A phenylalanine on a helix near the N-terminus marks the binding site on this bacterial Roadblock/LC7 domain-containing protein. Charged side chains flank the ring, and a valine in the target's C-terminal tail extends the nonpolar surface beside it. A 64-residue minibinder meets this site mainly through two helices and its N-terminal loop.

Target sequence: MKLHPEAEAFCREKLGGLIDRCEGAYGAILSTIDGNELTAATQRELPTSRIAAMSSSLVALGETMAREARQQACKFVIVENSDGYAVTMRITPRLVLTSFAGKQANLGMLLSSSRATADVIASSVKTS

Starting binder sequence: SAEDYDLDDPELRENLANAFRQLKEERGLDYLAAARVAADIMGVDEDEAEFYQRLLDLAEEVIQ

Predicted starting complex, target first:
Amino acid sequence: MKLHPEAEAFCREKLGGLIDRCEGAYGAILSTIDGNELTAATQRELPTSRIAAMSSSLVALGETMAREARQQACKFVIVENSDGYAVTMRITPRLVLTSFAGKQANLGMLLSSSRATADVIASSVKTS
Amino acid sequence: SAEDYDLDDPELRENLANAFRQLKEERGLDYLAAARVAADIMGVDEDEAEFYQRLLDLAEEVIQ
């Protein structure tokens, strides 16, 4: 799956908005559930192709764990690291959003900004 | 994929219409380009011709 140029520009702009609005955020990647990178906005060098693949695995495991624990839908997968955060989330049946912020970022702000960006990208196709 | 979406759902149709208006207003897209953006977000390609044509028809109704 690849984005047509107009879709890529639209999505990349919204990812850039996440970075601009969320203090400390430095990367956002849109990818498929199969682990293929579609587009990204970054302020640091990131291995976006490899991260897209890892994000697919994280979502799959997070969704499996939610089902096994009878917690219904998986909303976020959060990786808290010594020097920052990674948040990955399924935003449509086929699309995954992964965002990164530094250690001084507010995790709640990263989560809410990521959800807002996801909603803007998926607004055309959301039904509830 | 087209199987994930029901274009007879009035909520989905309204959300698509709003998105098409925004794509026209904010990015100047014609209805063909706007439909391609929505199709890409939905994971629908031209091989799903009936669904894709319905998407084009809705975009054309909204975007002159």
């Amino acid at each position: 799956m690849k984005l047509h140029p107009e879709a890529e520009a639209f999505c990349r702009e919204k990812l850039g908005g996440l970075i601009d609005r969320c203090e400390g955020a430095y990367g956002a990647i849109l990818s498929t559930i199969d682990g293929n990178e579609l587009t990204a906005a970054t302020q640091r060098e990131l291995p976006t192709s490899r991260i897209a693949a890892m994000s697919s695995s994280l979502v799959a495991l997070g969704e499996t764990m939610a089902r096994e624990a009878r917690q219904q839908a998986c909303k976020f997968v959060i990786v808290e690291n010594s020097d920052g955060y990674a948040v990955t989330m399924r935003i449509t049946p086929r699309l995954v959003l992964t965002s990164f912020a530094g250690k001084q970022a507010n995790l709640g702000m990263l989560l809410s900004s990521s959800r807002a960006t996801a909603d803007v990208i998926a607004s055309s196709v959301k039904t509830s | 994929s087209a199987e994930d979406y029901d274009l007879d759902d009035p909520e989905l149709r309204e959300n698509l219409a709003n998105a098409f208006r925004q794509l026209k207003e904010e990015r100047g897209l014609d209805y063909l380009a706007a439909a391609r953006v929505a199709a890409d977000i939905m994971g629908v390609d031209e091989d799903e011709a009936e669904f894709y044509q319905r998407l084009l028809d809705l975009a054309e109704e909204v975007i002159q």

Each candidate applies its changes to the baseline, the best binder so far. All the structures and effects described here are computational predictions, judged at the interface, and none is a measurement.

## Candidate 1: positions 1, 16 and 37

With p.Ser1Met/p.Leu16Val/p.Val37Phe, computed binding goes down sharply. Binder Phe37 keeps the valine's contacts with target Glu6, Ala7 and Phe10 and adds Val125, while binder Met1 engages target Arg94. However, the binder shifts, position 16 loses its backbone hydrogen bond to target Ser124, and binder Tyr5 and Leu12 leave Val125. The larger ring may be displacing its neighbours.

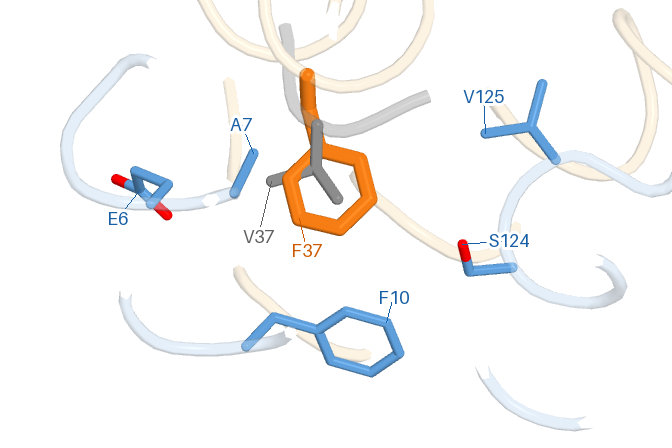
The p.Val37Phe change, old side chain in gray and new in orange, with target Glu6, Ala7, Phe10, Ser124 and Val125 in blue. In every panel, a dashed line is a polar contact in that particular model; the description keeps to bonds found in a majority of the models.

## Candidate 2: positions 1 and 19

The pair p.Ser1Gly/p.Ala19Gly is predicted to be advantageous and becomes the baseline. Binder Ala19 rests against target Ser124, whereas glycine only grazes it. Position 1 stays marginal to target Arg94, and binder Glu11 loses contact with target Thr127. These contacts do not explain the gain, and neither glycine can be credited alone.

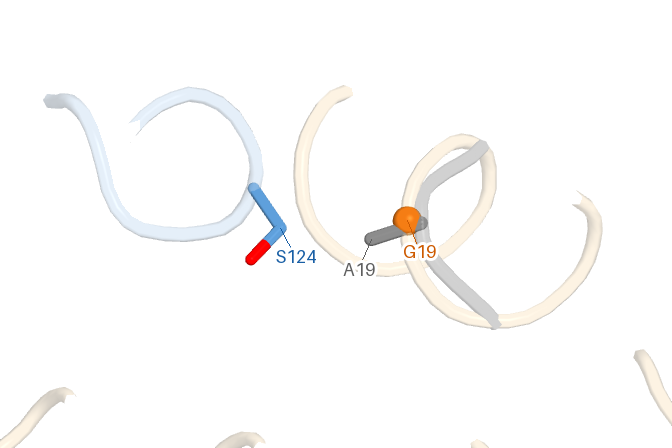
The p.Ala19Gly change beside target Ser124.

## Candidate 3: positions 9, 29 and 41

The modelled interface deteriorates greatly with p.Asp9Trp/p.Leu29Ala/p.Ile41Leu. Binder Ile41 spans target Phe10 and Val125, but leucine, equal in size and differently branched, keeps only Val125. Target Glu6 loses both its packing with binder position 29 and its salt bridge to binder Arg36. New contact between binder Trp9 and target Thr127 apparently cannot compensate.

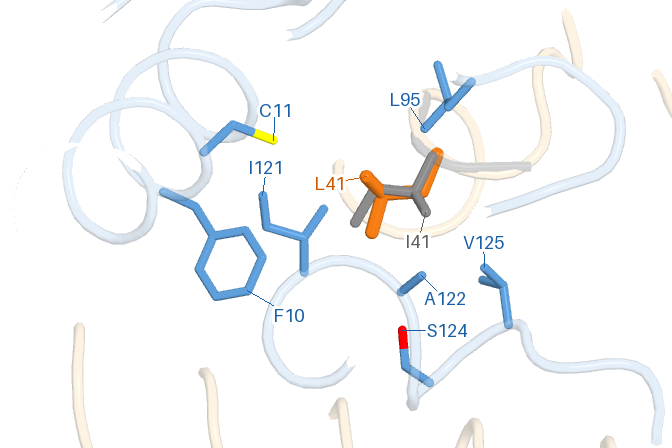
The p.Ile41Leu change among target residues including Phe10, Leu95, Ile121 and Val125.

## Candidate 4: positions 26 and 46

The combination p.Glu26His/p.Glu46Phe scores far below the baseline. It yields no reliable placement on the target, so only the old contacts can be read. Binder Glu26 forms a salt bridge with target Lys14, and binder Glu46 lies at the fringe of target His4. Losing the charge pair may matter, as may putting a nonpolar ring in a peripheral loop.

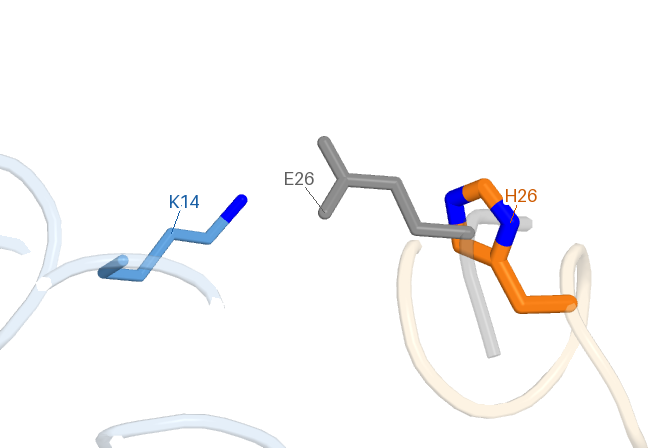
The p.Glu26His change, overlaid on the baseline pose, with target Lys14.

## Candidate 5: positions 4 and 12

Introducing p.Asp4Glu/p.Leu12Phe is computed to be strongly unfavorable. Binder position 4 still touches target Pro93, but Phe12 lies against target Val125 and Lys126, where leucine meets Val125 and Thr127. Packing also disappears between binder Asn15 and target Ser124, and between binder Leu29 and target Glu6. The rigid ring may fit the tail less well than leucine.

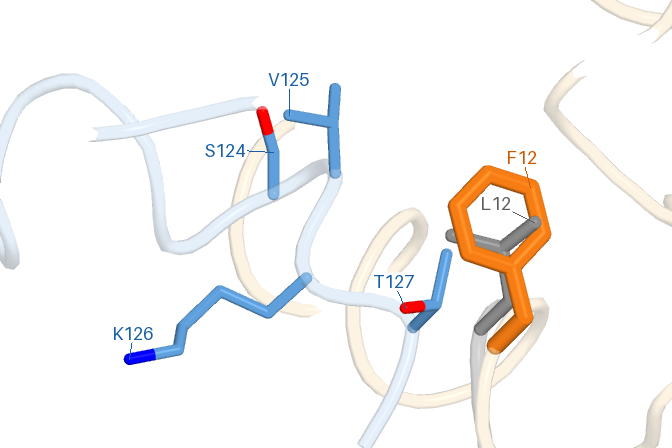
The p.Leu12Phe change alongside target Ser124, Val125, Lys126 and Thr127.

## Candidate 6: positions 5, 16 and 27

The set p.Tyr5Asn/p.Leu16Asn/p.Arg27Tyr is predicted to be severely damaging, and the binder's position becomes uncertain. In the baseline, binder Tyr5 covers target Pro93 and Val125, Leu16 bonds to the backbone of target Ser124, and Arg27 lies across target Ala9 and Phe10 while pairing with Glu13. Asparagine offers little nonpolar surface and tyrosine has no positive charge, so both sides of the site plausibly suffer.

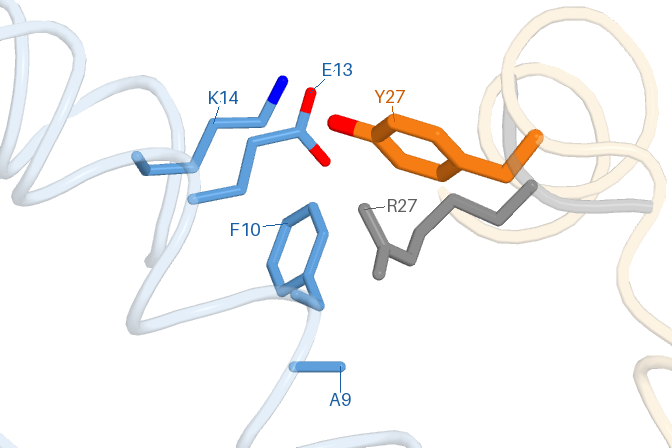
The p.Arg27Tyr change, superposed on the baseline pose, with target Ala9, Phe10, Glu13 and Lys14.

## Candidate 7: positions 12, 19 and 22

Computed binding goes down steeply for p.Leu12Asp/p.Gly19Ser/p.Gln22Trp, and no dependable complex emerges. Aspartate puts a charge where binder Leu12 meets target Val125 and Thr127, and burying an unpaired charge is generally costly. Serine adds bulk near target Ser124, while binder Gln22 has no lasting target contact to lose. The three effects cannot be separated.

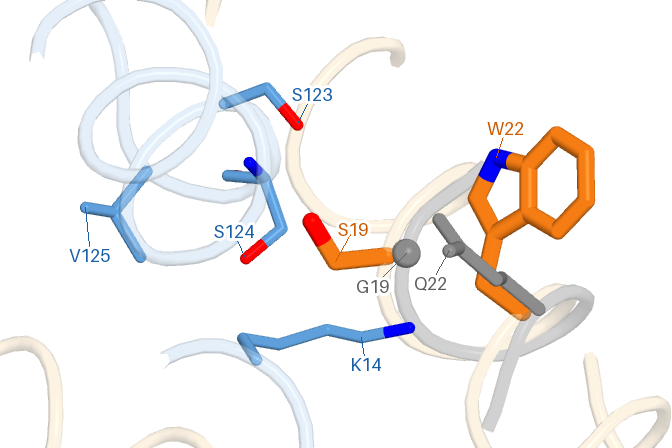
The p.Gly19Ser/p.Gln22Trp changes, overlaid on the baseline pose, with target Lys14, Ser123, Ser124 and Val125.

## Candidate 8: positions 16, 38 and 63

The set p.Leu16Gln/p.Ala38Val/p.Ile63Leu is predicted to be tolerated, scoring about level with the baseline, and is not carried forward. Binder Gln16 keeps the hydrogen bond to target Ser124, which joins two backbones and so need not depend on leucine. Binder Val38 only brushes target Ser124 and Val125, and position 63 stays out of the interface.

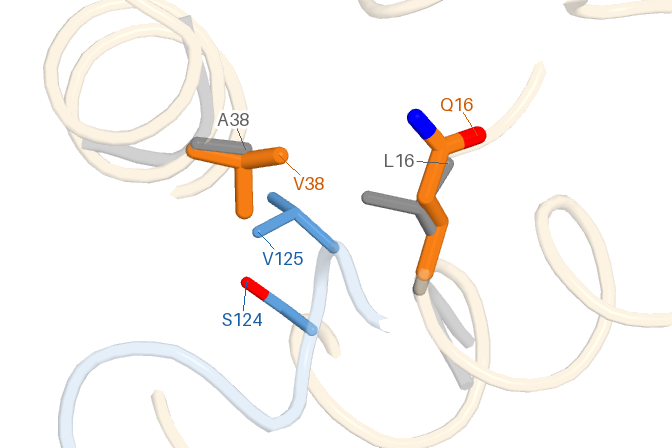
The p.Leu16Gln/p.Ala38Val changes near target Ser124 and Val125.

## Candidate 9: positions 27 and 40

With p.Arg27Met/p.Asp40Ile, the modelled interface deteriorates badly, leaving the new contacts unresolved. Binder Asp40 nestles against target Leu3, His4 and Ala7 and hydrogen-bonds to both the backbone and side chain of His4. An isoleucine side chain cannot make such bonds, and methionine cannot reproduce the arginine's salt bridge to target Glu13. Either loss could contribute.

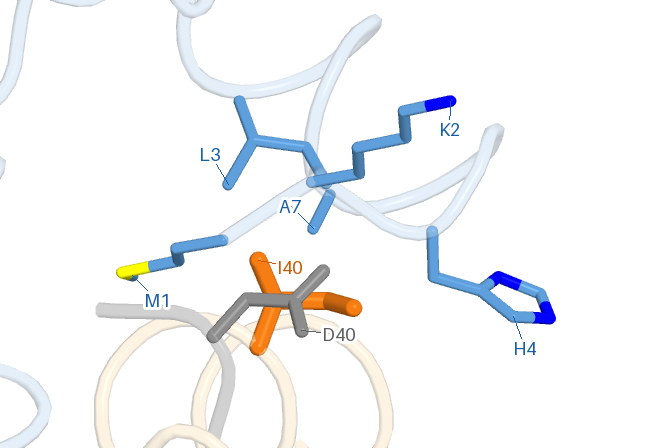
The p.Asp40Ile change with target Met1, Lys2, Leu3, His4 and Ala7.

## Candidate 10: positions 4, 23 and 41

The combination p.Asp4Phe/p.Leu23Tyr/p.Ile41Ser is computed to be highly unfavorable, with no trustworthy binding geometry. Binder Leu23 and Ile41 both meet target Phe10 in the baseline, and Ile41 also reaches Val125. Enlarging one while making the other small and polar probably disrupts this hydrophobic cluster, though the new ring near target Pro93 may also play a part.

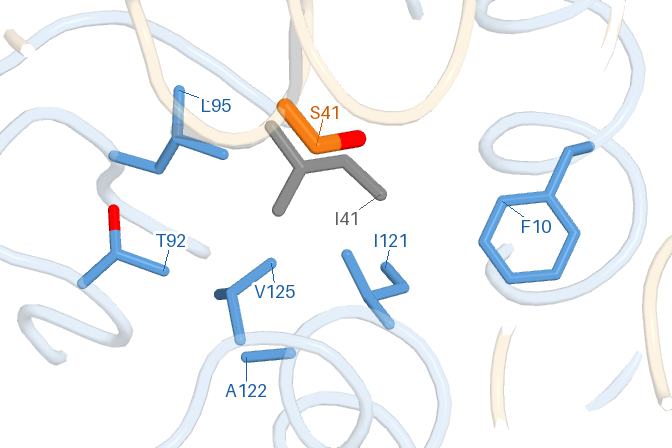
The p.Ile41Ser change, laid onto the baseline pose, with target residues including Phe10, Leu95, Ile121 and Val125.

## Candidate 11: positions 23 and 33

A binder carrying p.Leu23Met/p.Ala33Tyr scores far below the baseline. Its Met23 gives up the leucine's contact with target Phe10 and merely skims Ser124. Binder Tyr33 touches target Glu6, as alanine does, but binder Leu29 no longer does so. Hydrophobic character alone seems insufficient to hold position 23 on the ring, and the tyrosine may crowd out Leu29.

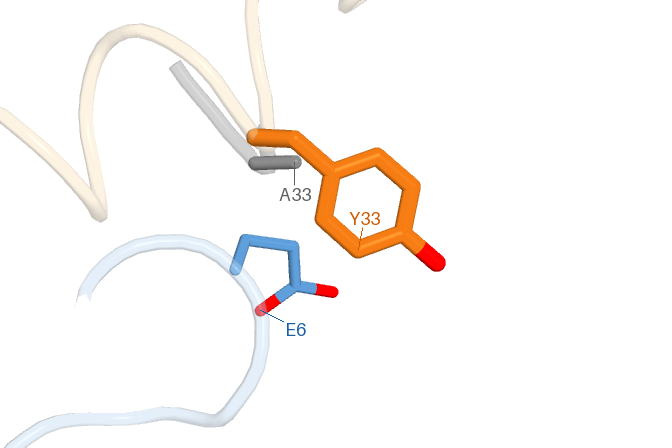
The p.Ala33Tyr change next to target Glu6.

## Candidate 12: positions 9, 27 and 36

Under p.Asp9Ser/p.Arg27Ala/p.Arg36Leu, computed binding goes down by a wide margin. Binder Ala27 loses target Ala9, Phe10 and Glu13, while Leu36 retains target His4 but cannot form the salt bridge to Glu6. Position 9 loses only a faint contact, and binder Ile41 gains target Ile121. Removing both arginines from an acidic helix face is a likely cause.

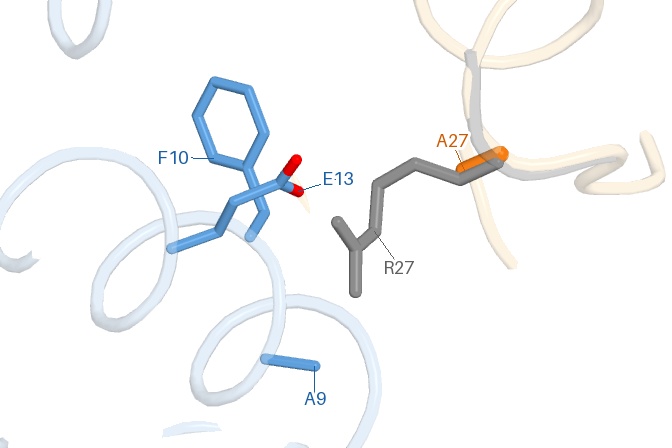
The p.Arg27Ala change opposite target Ala9, Phe10 and Glu13.

## Candidate 13: positions 5 and 11

The pair p.Tyr5Ser/p.Glu11Asp is predicted to be very damaging, and the binder cannot be placed with confidence. Its Glu11 has only a glancing contact with target Ser128, whereas Tyr5 bridges target Pro93 and Val125. Aromatic rings stack well against proline, so the missing ring is the likelier cause, although it is not tested alone.

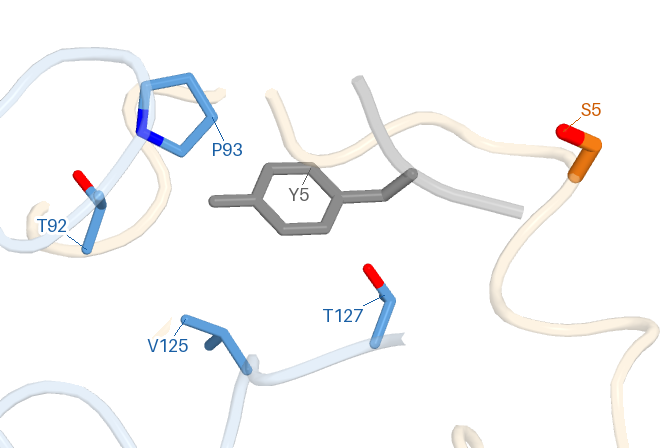
The p.Tyr5Ser change, overlaid on the baseline pose, with target Thr92, Pro93, Val125 and Thr127.

## Candidate 14: positions 37, 40 and 46

The modelled interface deteriorates severely with p.Val37Ala/p.Asp40Ser/p.Glu46Asn, which gives no settled arrangement. Two side chains a turn apart on the binder's second helix shrink together. Alanine probably underfills the space against target Glu6, Ala7 and Phe10, and serine may be too short to bond with target His4. Binder position 46 has little contact to surrender.

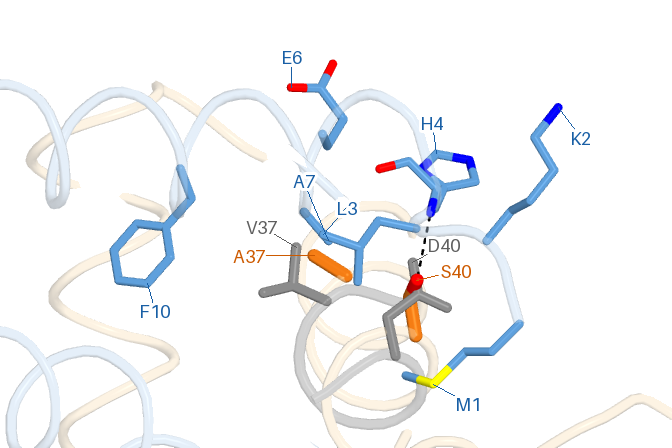
The p.Val37Ala/p.Asp40Ser changes with target residues including Leu3, His4, Glu6, Ala7 and Phe10.

## Candidate 15: positions 15, 16 and 41

The set p.Asn15Trp/p.Leu16Gln/p.Ile41Thr scores far below the baseline, without a credible docked structure. Tryptophan removes the binder amide that hydrogen-bonds to the backbone of target Lys126, and threonine brings a hydroxyl between target Phe10 and Val125. Because binder Gln16 is tolerated in candidate 8, suspicion falls mainly on these two changes.

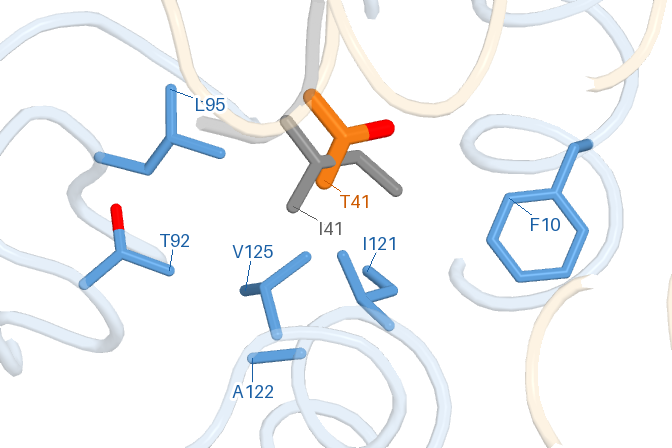
The p.Ile41Thr change, superposed on the baseline pose, with target residues including Phe10, Leu95, Ile121 and Val125.

## Candidate 16: positions 22, 31 and 38

With p.Gln22Glu/p.Tyr31Ala/p.Ala38Val, computed binding goes up, and all three changes enter the baseline. Binder positions 22 and 31 make no persistent target contact before or after. Val38 adds a light touch on target Ser124, while binder Arg27 loses target Ala9. The contacts leave the gain unexplained, and Val38 also appears in the neutral candidate 8, so it cannot simply take the credit.

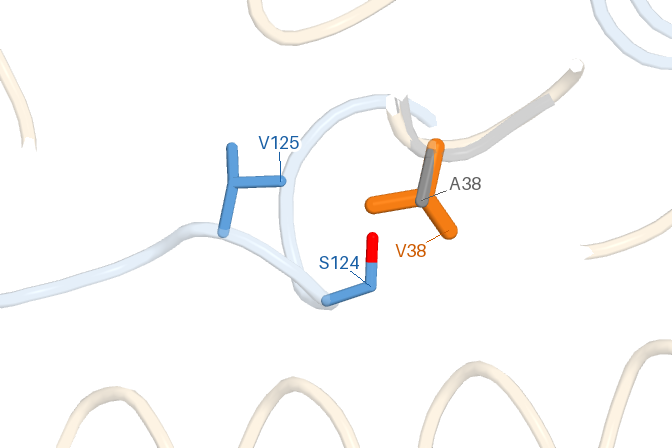
The p.Ala38Val change beside target Ser124 and Val125.

## Candidate 17: positions 5, 12 and 23

Against the new baseline, p.Tyr5His/p.Leu12Ile/p.Leu23Phe is computed to be strongly unfavorable. Binder Phe23 still meets target Phe10, but His5 leaves target Pro93 and Val125, and Ile12 retains only target Thr127. Binder Asp4 also loses Pro93, while binder Asn15 loses its packing and Leu16 its backbone bond at target Ser124. The pattern suggests a general loosening along the target's tail.

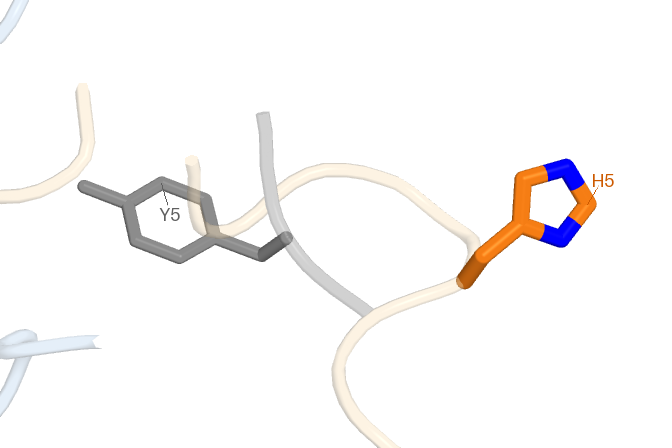
The p.Tyr5His change, with the baseline binder laid onto the new pose and no target residue near enough to draw.

## Candidate 18: positions 5 and 11

Computed binding is essentially unchanged by p.Tyr5Trp/p.Glu11Leu, so the baseline stands. Binder Trp5 preserves the contacts with target Pro93 and Val125 and adds Thr127, while Leu11 keeps target Thr127 and adds Ser128. Set beside the asparagine, serine and histidine variants, this suggests that position 5 suits a large aromatic ring. The extra contacts bring no evident benefit.

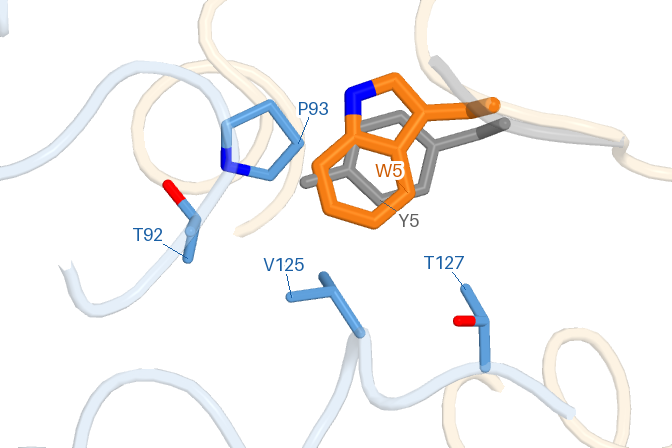
The p.Tyr5Trp change with target Thr92, Pro93, Val125 and Thr127.

## The resulting design

The best design is candidate 16, which carries p.Ser1Gly/p.Ala19Gly/p.Gln22Glu/p.Tyr31Ala/p.Ala38Val. It scores far above the starting binder, and its interface is predicted with confidence.

Final binder sequence: GAEDYDLDDPELRENLANGFRELKEERGLDALAAARVVADIMGVDEDEAEFYQRLLDLAEEVIQ

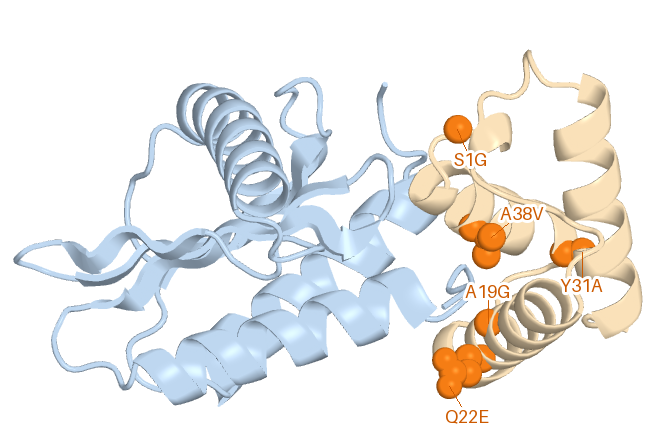
The whole final complex, with the target in pale blue, the binder in pale orange and side chains that differ from the start as orange spheres.

## What the target asks of a binder

Because every candidate combines changes, preferences at single positions are inferences. The predictions favor a closely fitted nonpolar centre, with binder Leu23, Val37 and Ile41 against target Phe10, and binder Leu12, Ile41 and Met42 against target Val125. They also favor tyrosine or tryptophan at binder position 5, spanning target Pro93 and Val125.

Around this centre, the favored binders keep specific polar partners: Asp40 for target His4, Arg27 for target Glu13 and Asn15 for the backbone of target Lys126. Binder position 16 bonds to target Ser124 through its backbone and accepts leucine or glutamine. Binder Glu26 and Arg36 are retained, but their initial salt bridges are absent from the final model, so those pairings are less certain.

The predicted gains come from sets of changes at the edge of the interface or outside it. The predictions therefore favor exploring that periphery while avoiding polar or reshaped side chains in the aliphatic centre, a smaller residue at position 5, and loss of the charged partners at positions 27 and 40.